# Substitutions in a minibinder against a CdiI immunity protein

The target was a CdiI immunity protein domain-containing protein from Gammaproteobacteria: MANLVLVIDGLKIGTLSSPTYIPSFMNSLESLLVEEIYFCEKMDKDLFHEIIREGKLENENIFTLEETFDDFMKRCIRDRENFYFYFKLYEEHFFSYENITVNTPMIKIVSINKFVEFLNELKSYFQ

The starting design was a 92-residue minibinder: MKKTKEEKKKEFEKAIEEVKKILEEEGFEYEIKKEETENYIELEILIKSKNGEKFPYRSVRQLGDEDPYAVFNLHDSVDLEILEKILKILSQ

The two are predicted to dock like this:
Amino acid sequence: MANLVLVIDGLKIGTLSSPTYIPSFMNSLESLLVEEIYFCEKMDKDLFHEIIREGKLENENIFTLEETFDDFMKRCIRDRENFYFYFKLYEEHFFSYENITVNTPMIKIVSINKFVEFLNELKSYFQ
Amino acid sequence: MKKTKEEKKKEFEKAIEEVKKILEEEGFEYEIKKEETENYIELEILIKSKNGEKFPYRSVRQLGDEDPYAVFNLHDSVDLEILEKILKILSQ
């Protein structure tokens, strides 16, 4: 168990107010890299924004972490080079979040290489 | 002998001052916000990148004896070699 927050290119998700069960959290993060349901052969920033504008991510490409992250709607698409993350803080949320507007999409694009480095950092810390 | 909460605070504040000095010596513009609770200090450092974008980065220092407090940063949109250096200082 650890009180744990992720910061993805400056976007804080999660909370330090309640502990997270690390083994399940790590498994959930690792699944984003390997599960084919997140994979799209050809994605780019403009297409990702268009998919969001069309409301298509409301019910597709869903991922979960642990209960401590359930205040956020979480979606991702992965191509050969990048993850395309979509986050949204639910209006009805359990924990407090400063400087995050509810029901407002927040988008982060990160390279797969950096995501793998991030996973390795997490594995080393919790070893 | 265990460190007191006050000793942990002083050590973290010393690390923050060291980070400020490094950022100033390297010519980075930055802002620092600090939030303290009974059990931890959370730090946000906003560093202006070479291309002018500002990127919040976060660190936490545990004060209490509860379950660990940890912040992990995934940074990709900024060339921040200096970031690894300052994070090591803040984690000690």
């Amino acid at each position: 168990m650890a009180n744990l927050v992720l910061v993805i290119d400056g976007l804080k998700i999660g909370t330090l107010s309640s502990p997270t069960y690390i083994p399940s959290f790590m498994n959930s993060l690792e699944s984003l890299l390997v599960e084919e349901i997140y994979f799209c052969e050809k994605m780019d920033k403009d297409l990702f924004h268009e998919i969001i504008r069309e409301g298509k991510l409301e019910n597709e490409n869903i991922f979960t972490l642990e209960e401590t992250f359930d205040d956020f709607m979480k979606r991702c698409i992965r191509d050969r080079e990048n993850f395309y993350f979509y986050f949204k803080l639910y209006e009805e949320h359990f924990f407090s979040y400063e400087n995050i507007t509810v029901n407002t999409p927040m988008i982060k694009i990160v390279s797969i290489n950096k995501f793998v480095e991030f996973l390795n950092e997490l594995k080393s810390y919790f070893q | 002998m265990k460190k007191t909460k006050e000793e942990k605070k002083k050590e973290f504040e010393k690390a923050i001052e060291e980070v400020k000095k490094i950022l100033e010596e390297e010519g980075f513009e930055y802002e620092i916000k600090k939030e303290e609770t009974e059990n931890y200090i959370e730090l946000e450092i906003l560093i202006k990148s070479k291309n002018g974008e500002k990127f919040p980065y976060r660190s936490v220092r545990q004060l209490g004896d509860e379950d660990p407090y940890a912040v992990f940063n995934l940074h990709d949109s900024v060339d921040l070699e200096i970031l690894e250096k300052i994070l090591k200082i803040l984690s000690q």

The site comprised the target's N-terminal strand (N3 to I8), nearby residues including D9, K12, L16 and V110, and a helical surface bearing K114, F118, E121, L122, Y125 and F126. The binder's fourth strand paired with the N-terminal strand through backbone hydrogen bonds.

All structures and binding effects described here were computed, not measured. Each candidate was made from, and compared with, the best design up to that point, called the parent.

## 1. P56Q/D76K

P56Q/D76K was predicted to bind far worse, and no reliable complex was modelled. In the parent, binder P56 rested against target G10, while binder D76 hydrogen-bonded to target D9 and S111 and touched target V110 and K114. A lysine so near K114 may have been repelled, although the effects of the two substitutions were not separated.

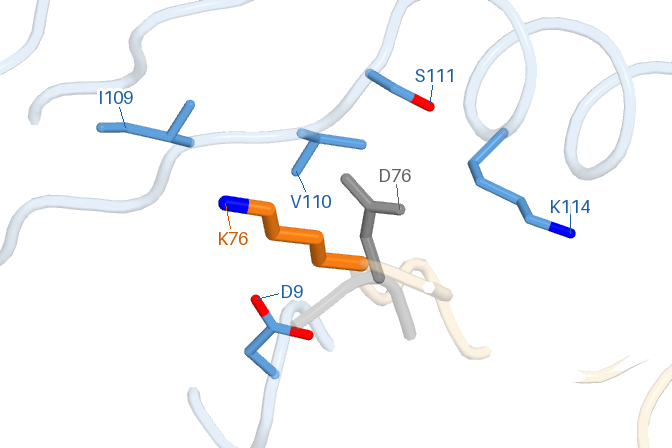
D76K is shown near target D9, V110, S111 and K114, with the old side chain gray, the new one orange and target residues blue. In every panel, a dashed line is a polar contact in that particular model; the discussion ignores those that don't recur across predictions.

## 2. E42L/N73T

E42L/N73T gave a large predicted loss, with no trustworthy binding arrangement. Binder E42, on the second strand, had formed a salt bridge with target K12, which leucine could not reproduce. Binder N73 had lain against target V7 within the strand pairing, so its replacement may also have contributed.

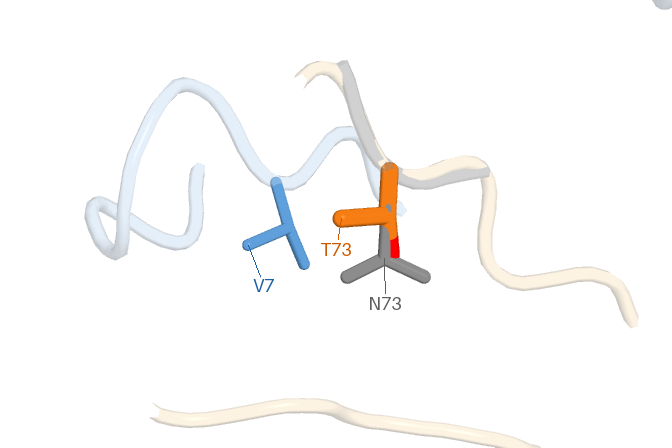
N73T is shown beside target V7.

## 3. A70I/N73D

A70I/N73D was predicted to be severely damaging, and the binder could not be placed with confidence. Binder A70 had made backbone hydrogen bonds with target N3 and V5 while fitting against target Y125. Isoleucine may have crowded that space, and an aspartate at binder position 73 may have been a poor neighbour for the nonpolar target V7.

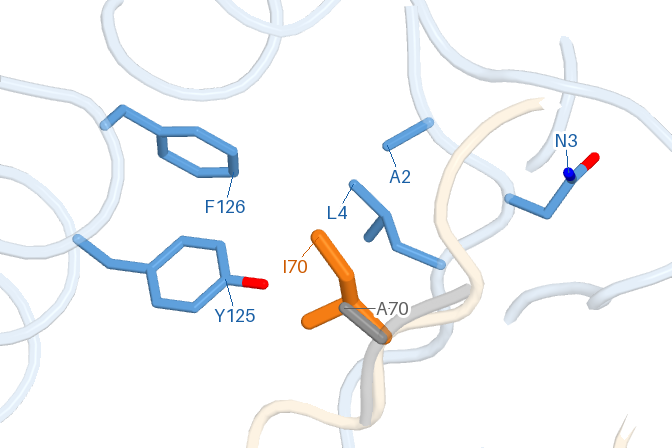
A70I is shown with target N3, L4, Y125 and F126.

## 4. L87K

L87K was predicted to boost binding and became the parent. Binder L87, in the second helix, had made no persistent target contact, whereas lysine formed a salt bridge with target E121. This charge pairing probably contributed to the gain, though another salt bridge also appeared, between binder K33 and target E98.

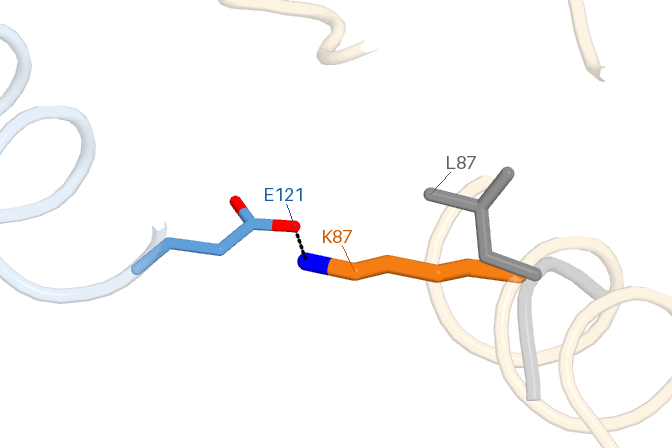
L87K is shown with target E121.

## 5. V71I/V78G

V71I/V78G was expected to be a stronger binder, and both substitutions were carried forward. On the binder's fourth strand, I71 kept valine's contact with target V5 and also reached target L16. Binder loop position 78 had no lasting contact before or after. Fuller hydrophobic packing by the slightly larger isoleucine was a plausible explanation, but neither substitution was tested alone.

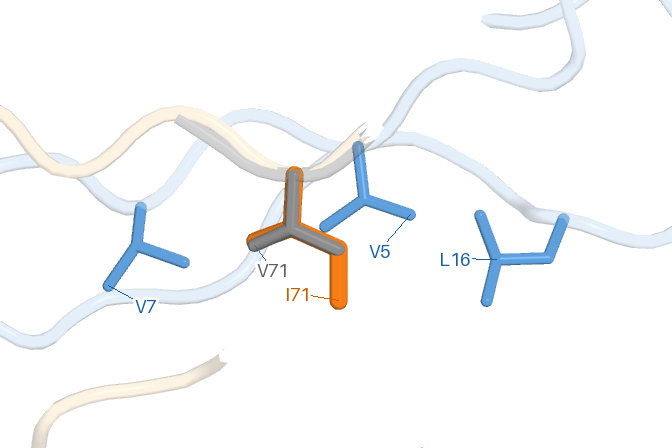
V71I is shown among target V5, V7 and L16.

## 6. F55Y/K87I

F55Y/K87I was predicted to diminish binding sharply, and the binder adopted a different pose. In the parent, binder F55 lay against target D9 and G10, whereas tyrosine held no consistent contact. Binder position 87 exchanged its salt bridge with target E121 for a contact with target L16. Losing the charge pair or adding the tyrosine hydroxyl could each have disfavoured the original arrangement.

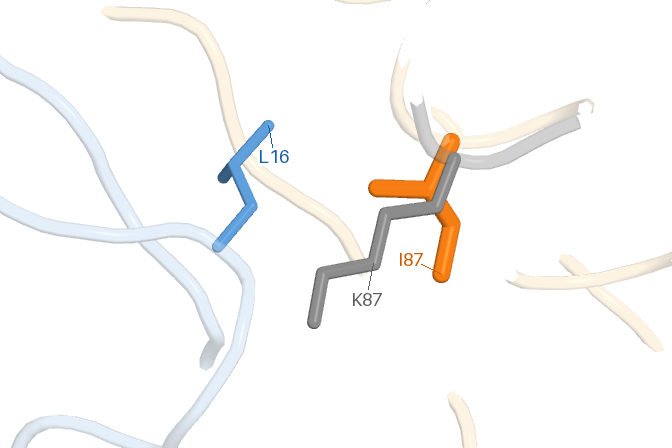
K87I is shown with target L16, with the old binder superimposed on the new pose.

## 7. D67E/N73H

D67E/N73H was predicted to bind worse. In the loop preceding the binder's fourth strand, E67 retained contacts with target M1 and N3 and added target P19. Binder H73 still touched target V7, but binder I71 lost target L16, suggesting that packing along the paired strands had shifted.

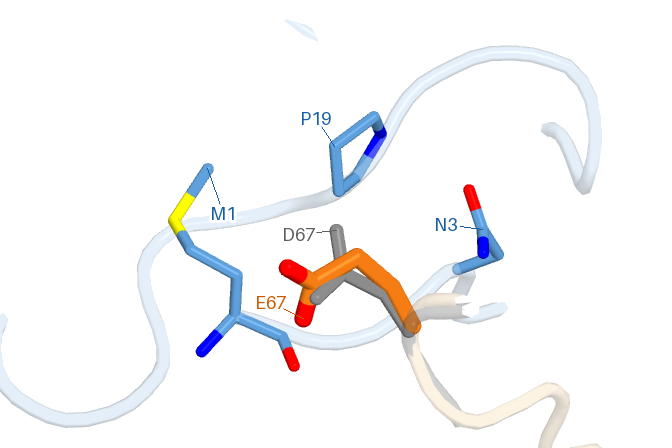
D67E is shown with target M1, N3 and P19.

## 8. P68L/Y69W

P68L/Y69W was predicted to be tolerated, with essentially no change, and the parent was retained. Binder L68 preserved proline's contact with target A2 and its hydrogen bonds to target N3, while binder W69 met target N3 and L16 as tyrosine had. Binder D67 lost its contacts with target M1 and N3. This end of the pairing appeared permissive, perhaps because its hydrogen bonds came from the binder's backbone.

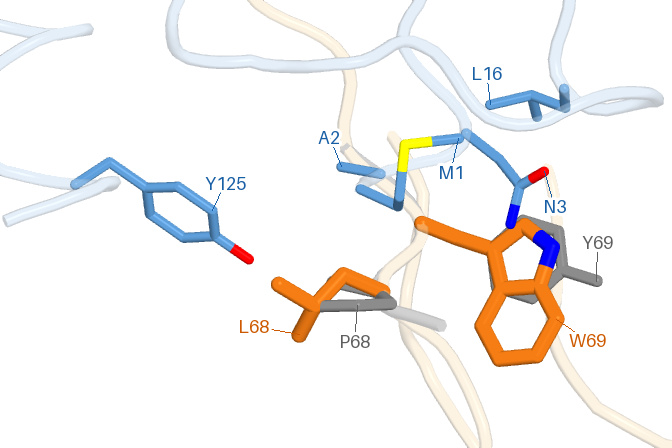
P68L/Y69W is shown with target M1, A2, N3, L16 and Y125.

## 9. E35K/N73L

E35K/N73L was expected to be a much weaker binder. On the binder's first strand, K35 turned a like-charge encounter with target E98 into a salt bridge, and binder L73 maintained contact with target V7. However, binder I71 lost target L16 and binder F72 lost target L4. Disturbed packing at the centre may have outweighed the new charge pair.

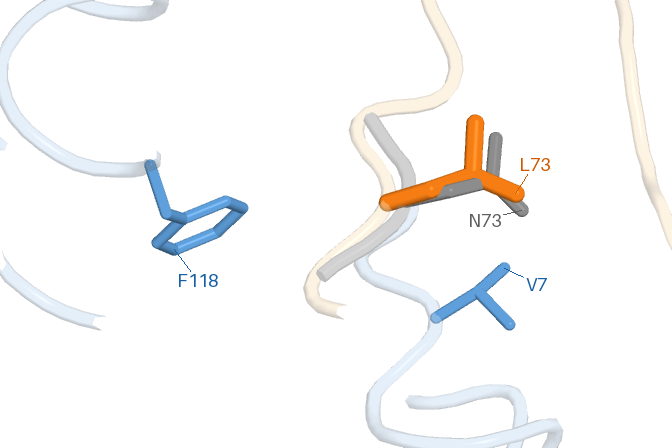
N73L is shown with target V7 and F118.

## 10. I71W

I71W alone produced a large predicted loss. Tryptophan kept the contacts with target V5 and L16 and extended to target V7 and K12, and binder R58 gained a hydrogen bond to the backbone of target G10. Yet the salt bridge from binder E42 to target K12 disappeared, and binder F55 and F72 lost target D9 and L4, respectively. The bulky indole seemed to displace useful interactions in a space that accommodated valine or isoleucine.

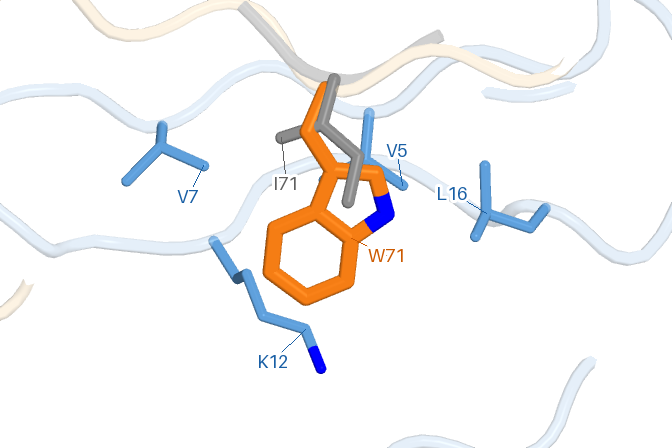
I71W is shown among target V5, V7, K12 and L16.

## 11. N73R

N73R was predicted to be highly damaging. Arginine still touched target V7, but binder F55, I71 and F72 lost their respective contacts with target D9, L16 and L4. The long, charged side chain may have unsettled the surrounding interface. This single substitution suggested that replacing N73 had also contributed to the losses in candidates 2, 3, 7 and 9, although the contacts did not reveal why asparagine was preferred.

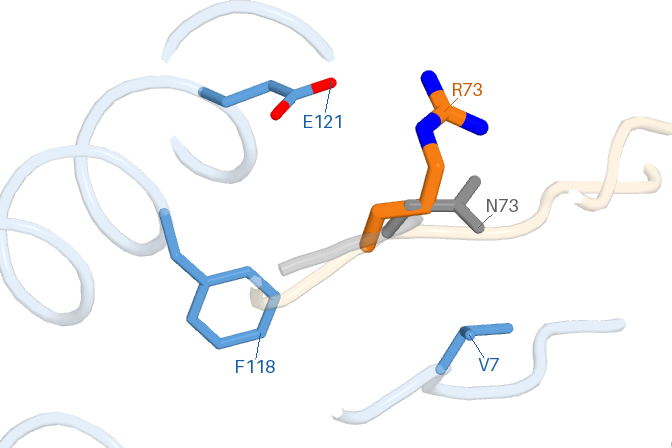
N73R is shown with target V7, F118 and E121.

## 12. L74F

L74F was predicted to diminish binding. Binder L74 had made backbone hydrogen bonds with target V7 and D9 and nestled among target I8, V110, F115 and F118. Phenylalanine preserved these interactions and added target K114, while binder F55 lost target D9. The rigid ring may have fitted this hydrophobic pocket less well despite touching more of it.

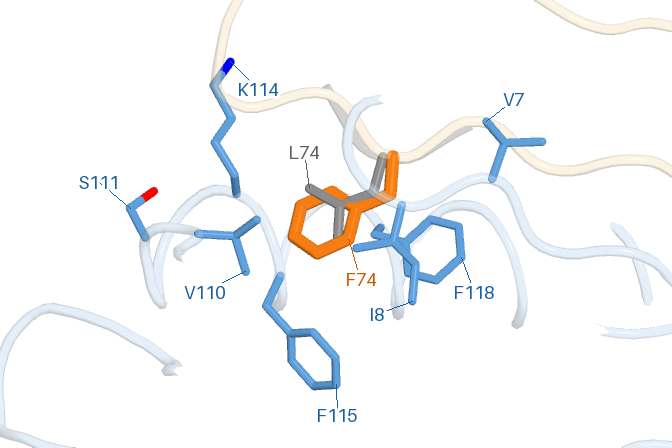
L74F is shown among target I8, V110, K114, F115 and F118.

## 13. R58S/A70P

R58S/A70P was predicted to bind much worse. Binder P70 touched target A2, L4 and Y125 but lost the backbone hydrogen bond with target N3, consistent with proline's lack of an amide hydrogen. On the binder's third strand, S58 removed a positive charge near target K12 but only grazed target V7 and K12, against which arginine had packed. Either the interrupted pairing or the reduced packing could have been responsible.

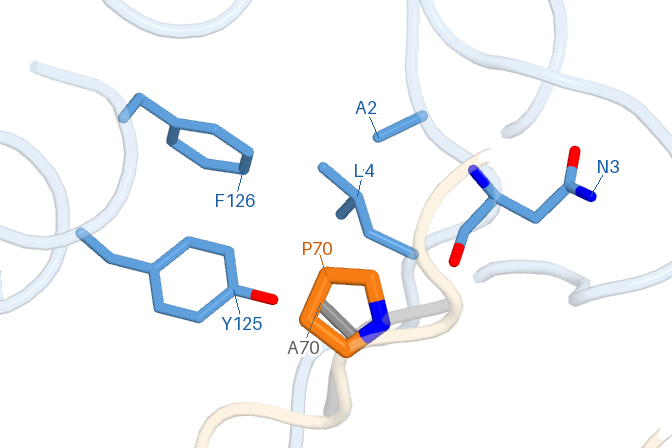
A70P is shown with target A2, N3, L4 and Y125.

## 14. P68S/L74F

P68S/L74F was expected to be a weaker binder. Binder S68 preserved the interactions with target A2 and N3, and binder F74 again added target K114. Binder F55 lost target D9, and binder D67 lost target M1 and N3. The outcome resembled that of L74F alone, suggesting that serine did little to worsen or rescue it.

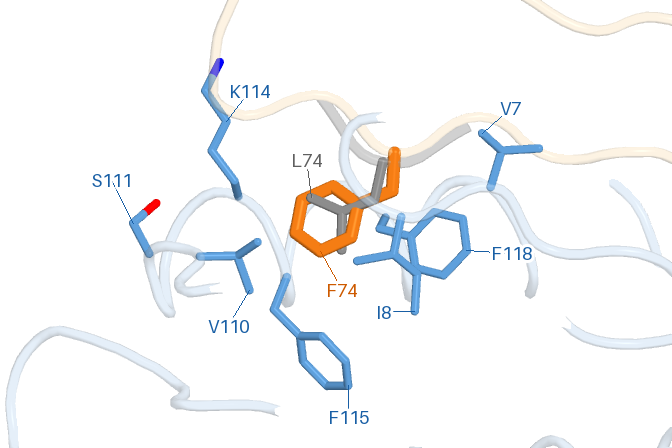
L74F is shown with target V7, I8, V110, K114 and F118.

## 15. E42D

E42D brought a predicted loss despite conserving the charge. Aspartate made no salt bridge with target K12 and only brushed target L16, while binder F55 and N73 lost target D9 and V7, respectively. Glutamate's extra methylene probably provided the reach needed from the binder's second strand.

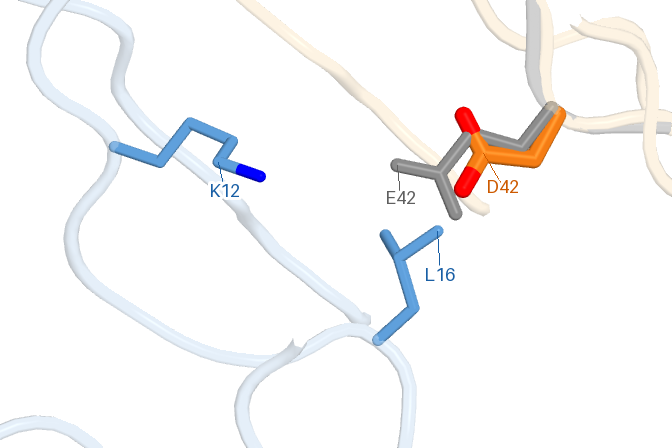
E42D is shown with target K12 and L16.

## 16. P56S/D76T

P56S/D76T was predicted to be advantageous and replaced the parent. Binder T76 kept the backbone hydrogen bond to target D9 and the contact with target V110, gave up target S111 and K114, and added a side-chain hydrogen bond to D9. Binder S56 scarcely reached target G10, and binder F55, N73 and L74 lost target D9, V7 and I8, respectively. A neutral hydroxyl may have suited the acidic D9 better than another carboxylate did, but the gain could not be assigned to either substitution.

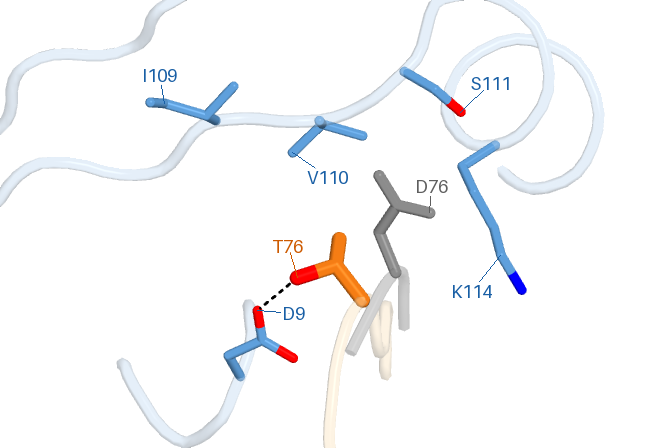
D76T is shown with target D9, V110, S111 and K114.

## Final design and target preferences

Candidate 16 was the best overall, carrying P56S/V71I/D76T/V78G/L87K relative to the start. It was predicted to bind far better than the starting design, and its interface was modelled with confidence.

Final sequence: MKKTKEEKKKEFEKAIEEVKKILEEEGFEYEIKKEETENYIELEILIKSKNGEKFSYRSVRQLGDEDPYAIFNLHTSGDLEILEKIKKILSQ

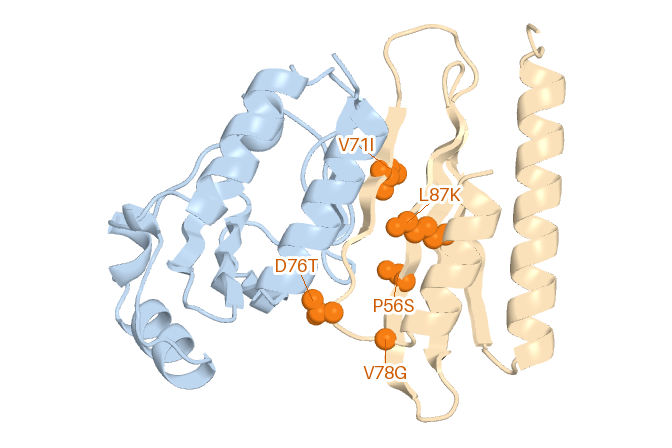
The final complex is shown with the target pale blue, the binder pale orange and side chains that differ from the start as orange spheres.

The predictions favoured an uninterrupted backbone pairing between binder positions 68, 70, 72 and 74 and the target's N-terminal segment. Along it, the preferred binder side chains were a small alanine at 70, a medium aliphatic residue at 71, asparagine at 73 and leucine at 74. Binder F72, which was never varied, lay broadly against the target's helical surface, while binder positions 68 and 69 tolerated change.

Around this core, the predictions favoured a binder glutamate at 42 long enough to reach target K12 and a lysine at 87 opposite target E121. A threonine at 76 beside target D9 was favoured in combination with serine at 56. They disfavoured enlarging binder position 71 or 74 to an aromatic ring, replacing N73 and shortening E42. Isoleucine or proline at 70, serine at 58, lysine at 76 and isoleucine at 87 also accompanied large predicted losses, though only in paired substitutions.